The target is a contact-dependent growth inhibition system immunity protein from Streptomyces.

Target sequence: MKRERSSVHSRSLEQLEGQRWPDPPEDTTHLVKNVHELRRRPIGTLETHELARLIGQDVGVPWLLPLAVKILRDAAPNHVAGGLYDGDLLYAVVSVRPEVWADAPDLARKLEETVAMLDDLSGEQGDTP

Starting binder sequence: SRLARLALRVIKHLPSPGQVFDFLIRLAVREDPSDEEWREIEDEARRHYGEELAERLREARAARREARRAQ

Every structure described here, and every gain, loss or tie in affinity, is a computational estimate rather than a measurement.

How does the His13Arg variant compare with the starting binder, which serves as the template until a variant outperforms it?

Result: It is predicted to fall short. The substitution puts a long, positively charged side chain in the binder's first helix. Neither design has a reliable placement on the target, so contacts cannot explain the loss.

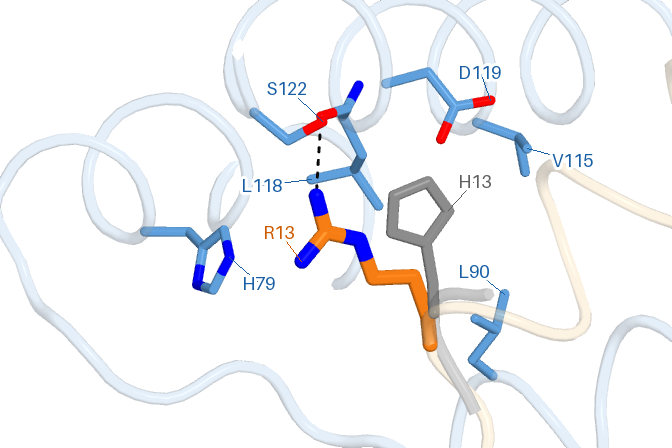
His13Arg is shown with target residues including Leu118, Asp119 and Ser122, with the old side chain in gray, the new one in orange and the target's residues in blue. Throughout, dashed lines are the polar contacts of just the one model drawn; some don't hold up in repeat predictions, and the text doesn't count them.

What effect does Leu14Val have on affinity?

Result: Predicted affinity decreases. Valine shortens a hydrophobic side chain in the loop after the binder's first helix, but the binding position is too uncertain to link this to a lost contact.

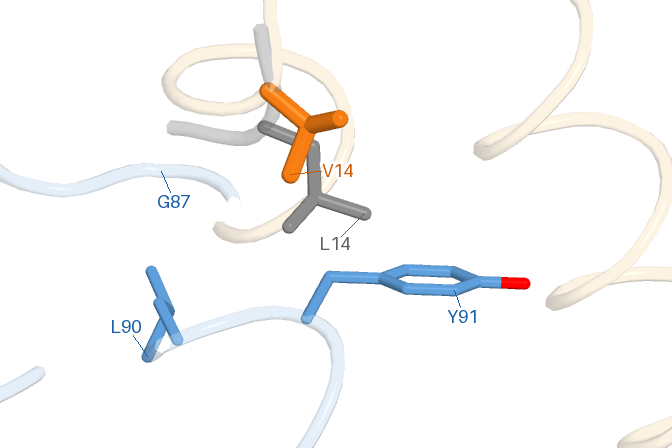
Leu14Val is shown with the target's Gly87, Leu90 and Tyr91.

Does Leu6His improve or worsen binding?

Result: It is predicted to worsen it. A polar ring replaces a hydrophobic side chain in the first helix, and the binder still has no dependable position on the target.

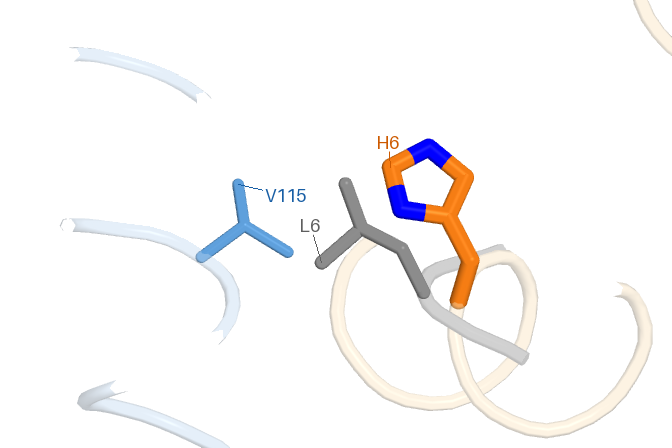
Leu6His is shown with the target's Val115, with the old binder laid onto the new pose.

Is the Glu31Ser variant going to bind worse?

Result: No, about equally in the prediction. Removing this negative charge from the second helix leaves the binding arrangement unresolved, and the template stays.

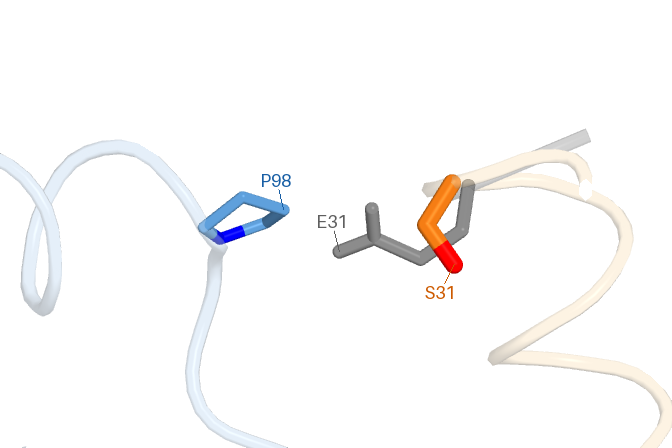
Glu31Ser is shown with the target's Pro98.

How does the Arg9Asn variant compare with the template?

Result: The two are closely matched in predicted affinity. A short, neutral amide replaces a long, charged side chain in the first helix. With neither design firmly placed, the tie says little about what this position needs.

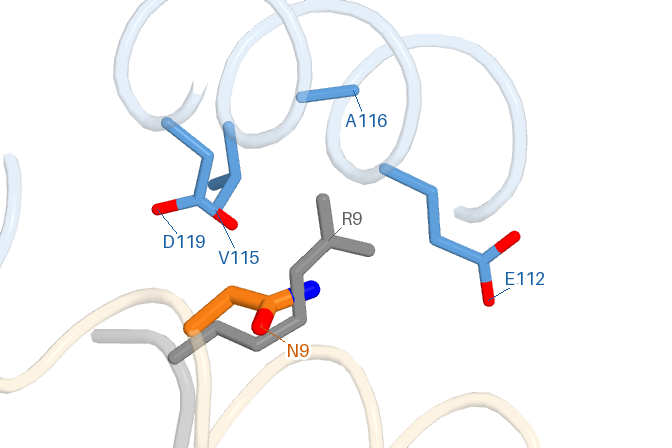
Arg9Asn is shown with the target's Glu112, Val115, Ala116 and Asp119.

What does Arg26Tyr do to affinity?

Result: It has no discernible computed effect. An aromatic ring at this point in the second helix is not enough to settle the binder on the target.

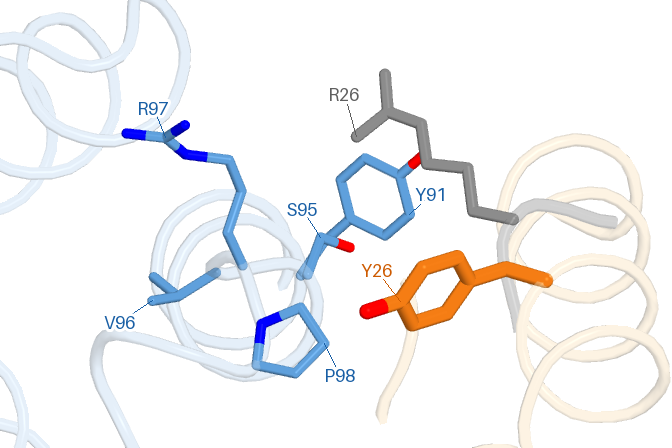
Arg26Tyr is shown with the target's Tyr91 and Ser95 through Pro98.

Do Leu6Val and Pro15Asn together improve or worsen binding?

Result: They are predicted to worsen it. One shortens a side chain in the first helix, and the other replaces a rigid proline in the following loop. Their effects cannot be separated, and there are no trustworthy contacts to consult.

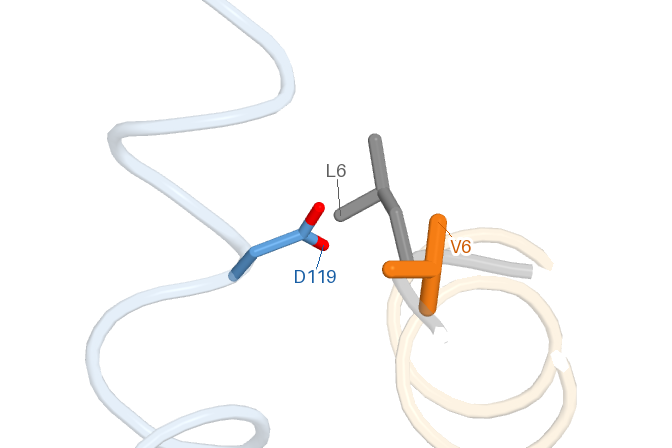
Leu6Val is shown with the target's Asp119, with the old binder laid onto the new pose.

Will a variant carrying Leu14Tyr and Glu40Asn bind worse?

Result: Yes, it is expected to. The loop gains a larger ring and the third helix loses a charge, while the placement remains uncertain. Either substitution could be responsible.

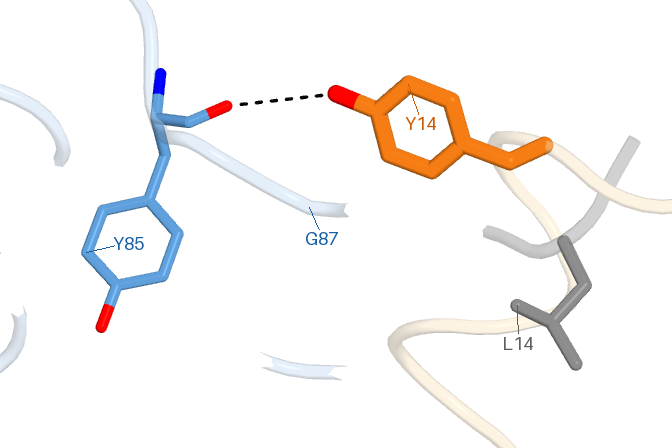
Leu14Tyr is shown with the target's Tyr85 and Gly87, with the old binder laid onto the new pose.

How does the variant with Arg9Leu and Glu40Leu measure up to the template?

Result: It falls short in the prediction. Trading charges for hydrophobic side chains in the first and third helices produces no clear interface, and neither substitution can be blamed alone.

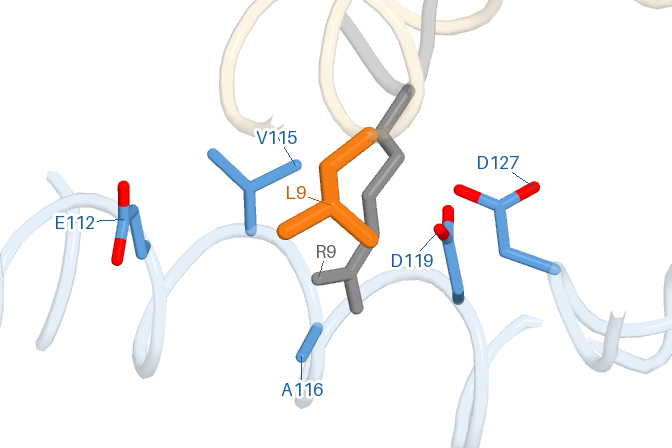
Arg9Leu is shown with target residues including Glu112, Val115 and Asp119.

What is the effect of Lys12Arg on affinity?

Result: Predicted affinity hardly changes. The lysine in the first helix has no reliable contacts to compare, and the arginine, which keeps the positive charge, only grazes the target's Asp119. The starting binder remains the template.

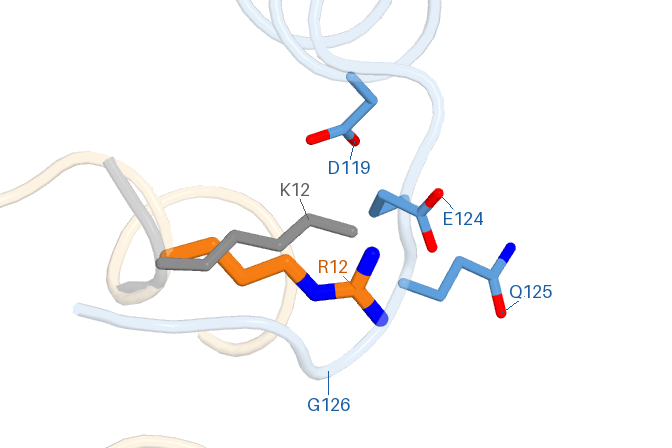
Lys12Arg is shown with the target's Asp119, Glu124, Gln125 and Gly126.

Does Arg30Trp help or hinder binding?

Result: It is predicted to help greatly. With arginine at this position in the second helix, the binder has no settled placement. Tryptophan lies against the target's Ser95, Val96, Arg97 and Pro98, a short loop and the helix residues on either side of it.

The broad, rigid ring probably anchors the binder by covering this surface. Removing a positive charge near the target's Arg97 may also help. This variant becomes the template.

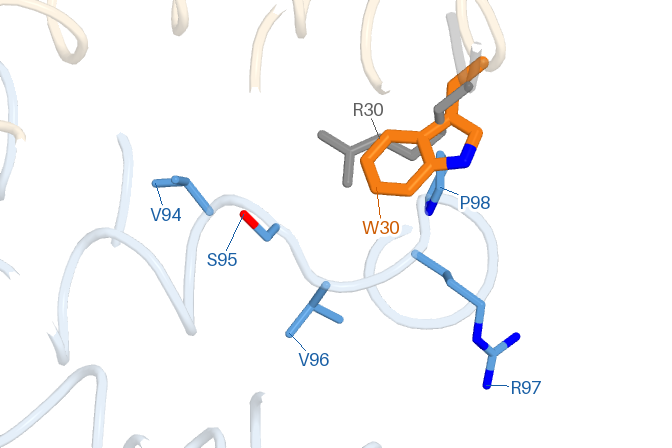
Arg30Trp is shown with the target's Val94 through Pro98.

Is the Lys12Tyr variant going to bind worse than this new template?

Result: Yes, according to the prediction. Now that the binder is seated, its Lys12 forms a salt bridge with the target's Asp119. Neutral tyrosine cannot form that bridge and finds no lasting contact of its own. The binder's Pro15 also loses its packing against the target's Asp88. Together with the earlier tie for arginine, this suggests that position 12 benefits from a positive charge.

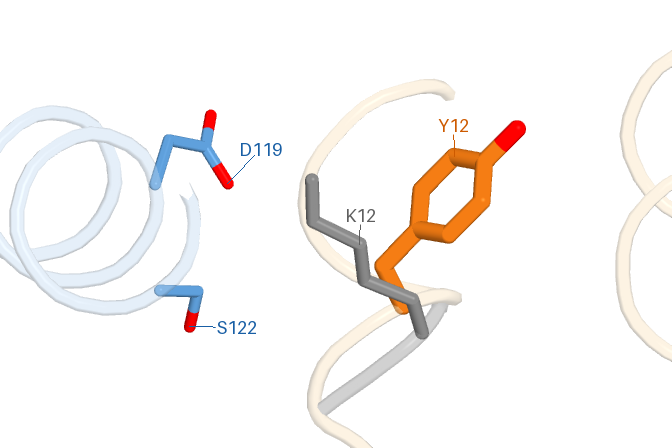
Lys12Tyr is shown with the target's Asp119 and Ser122.

How does the variant with Leu3Met and Trp38Phe compare with the template?

Result: It is predicted to fall far short. In the binder's first helix, Met3 reaches the target's Trp101, whereas leucine has no consistent contact. Position 38, in the third helix, has none with either ring. The binder's Arg26 gains a hydrogen bond to the backbone of the target's Ser95.

However, the binder's Trp30 loses the target's Ser95 and Val96, and its Pro15 loses the target's Asp88. The new contacts may come at the cost of unseating the anchor, although it is unclear which substitution causes this.

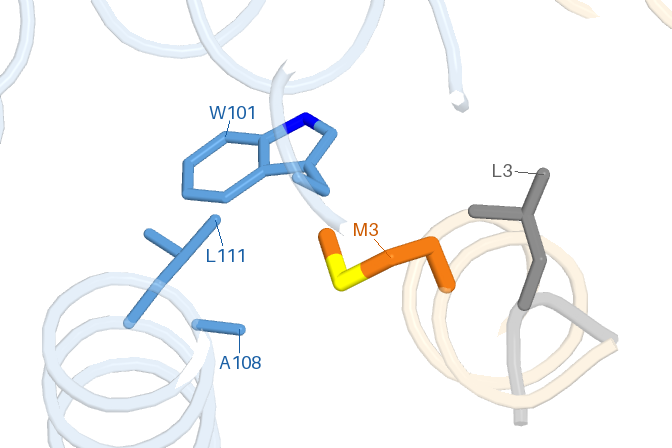
Leu3Met is shown with the target's Trp101, Ala108 and Leu111.

How does Pro15Ser affect affinity?

Result: Predicted affinity increases. Proline in the binder's loop rests against the target's Gly87 and Asp88. Serine instead forms hydrogen bonds with both the side chain and the backbone of Asp88, and the binder's Asp22 gains packing against the target's Tyr91.

Proline has no hydrogen bond donor, so the small hydroxyl of serine is plausibly a better partner for this acidic spot. Asparagine, also a donor, appeared only in a double substitution before the binder was seated, so it offers no clean comparison. Ser15 joins Trp30 in the template.

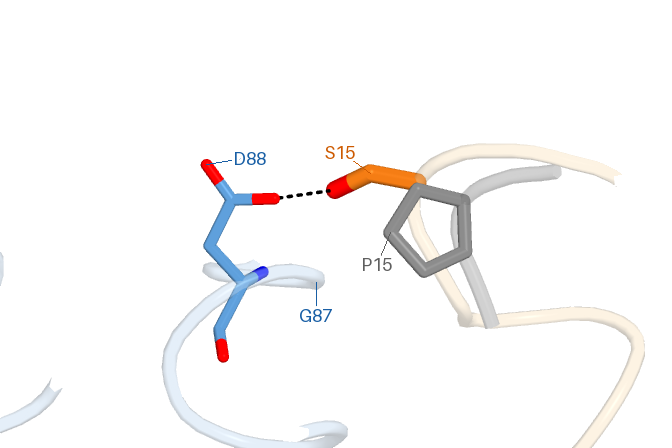
Pro15Ser is shown with the target's Gly87 and Asp88.

Do His13Phe and Arg26Lys together improve or worsen binding?

Result: They improve it in the prediction. In the binder's first helix, histidine packs against the target's Leu118, while phenylalanine extends this to Asp119 and Ser122. In the second helix, arginine packs against the target's Ser95, while lysine only brushes Tyr91 and Ser95. The binder's Ser15 also gains contact with the target's Gly87.

A nonpolar ring may suit the surface around Leu118, which would fit the earlier loss with arginine at position 13. Neither substitution is tested alone, however, so the credit belongs to the pair, and both enter the template.

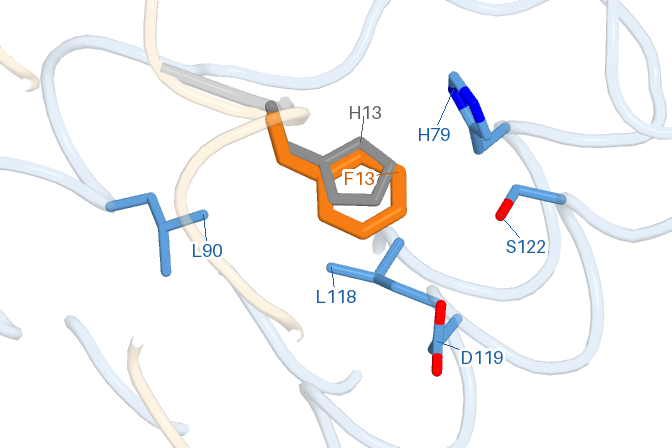
His13Phe is shown with target residues including Leu118, Asp119 and Ser122.

Will the Arg9Trp variant bind worse?

Result: Yes, it is predicted to bind far worse. The binder's Arg9 lies against the target's Val115 and Asp119. Tryptophan keeps these neighbours and adds Ala116, while the binder's Val10 gains the target's Val94.

The added contacts do not explain the loss. A bulky, rigid ring may fit poorly here, or the positive charge near Asp119 may matter once the binder is seated, though neutral asparagine made little difference before that.

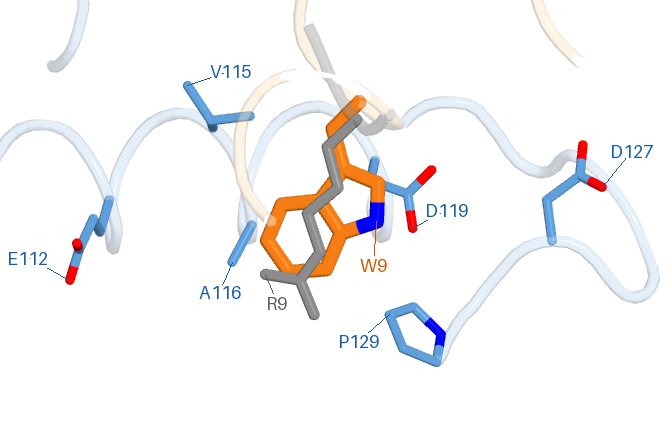
Arg9Trp is shown with target residues including Val115, Ala116 and Asp119.

How does the Phe23Leu variant stand against the template?

Result: It falls short in computed affinity. Both side chains pack against the target's Tyr91 and Val94 from the binder's second helix. Elsewhere, the binder's Leu3 gains the target's Pro98, and its Arg9 loses the target's Asp119. The smaller leucine probably fills this hydrophobic patch less well than a flat aromatic ring.

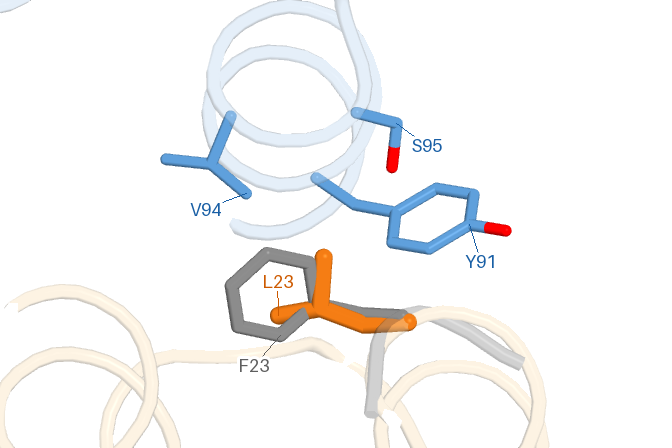
Phe23Leu is shown with the target's Tyr91, Val94 and Ser95.

What effect does Leu6Ile have on affinity?

Result: Predicted affinity decreases. The binder's Leu6 packs against the target's Val115, and isoleucine keeps that contact while adding Glu112, so the contacts give no clear reason. Isoleucine branches close to the backbone and is less favorable in a helix. With the earlier losses for histidine and, in a pair, valine, this suggests a preference for the shape of leucine.

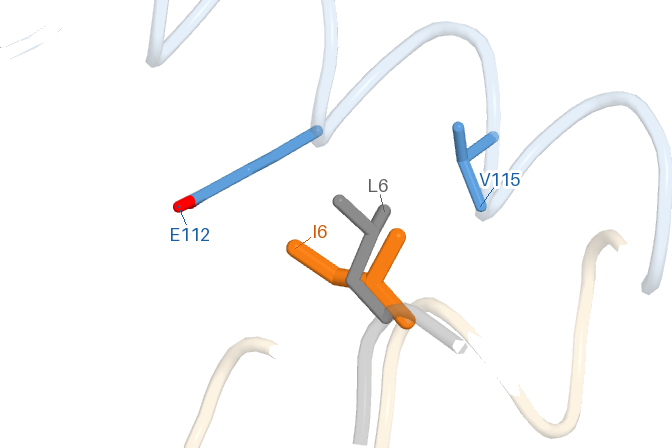
Leu6Ile is shown with the target's Glu112 and Val115.

The best design overall carries His13Phe, Pro15Ser, Arg26Lys and Arg30Trp. It is predicted to bind far better than the starting binder, with a confidently modelled interface.

Final binder sequence: SRLARLALRVIKFLSSPGQVFDFLIKLAVWEDPSDEEWREIEDEARRHYGEELAERLREARAARREARRAQ

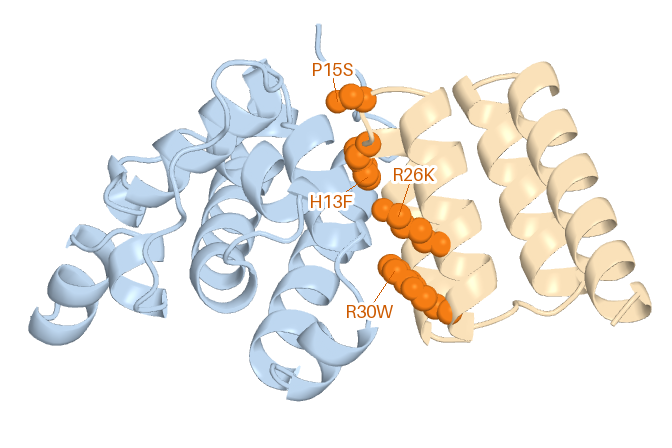
The whole final complex is shown with the target in pale blue, the binder in pale orange and the side chains that differ from the start as orange spheres.

For this target, the predictions favor a large aromatic anchor at binder position 30, covering the target's Ser95 through Pro98. They also favor a hydrophobic centre, with the binder's Phe23 on the target's Tyr91 and Val94, Leu14 on Leu90 and Tyr91, Val10 on Leu90 and Val115, and Leu6 on Val115. The binder's Phe13 extends this surface to the target's Leu118, though its benefit is seen only alongside Lys26.

Around that centre, the modelled interface meets the target's acidic residues with hydrogen bond donors and positive charges. The binder's Ser15 and Gln19 bond to the target's Asp88, its Lys12 and Arg2 form salt bridges with the target's Asp119 and Glu112 respectively, and its Arg9 lies against Asp119.

The predictions argue against bulky aromatics at binder positions 9 and 12, smaller side chains at 14 and 23, replacing Leu6, and changes that loosen Trp30. Several variants gain contacts yet lose predicted affinity, so a good fit at these positions appears to matter more than touching more of the target.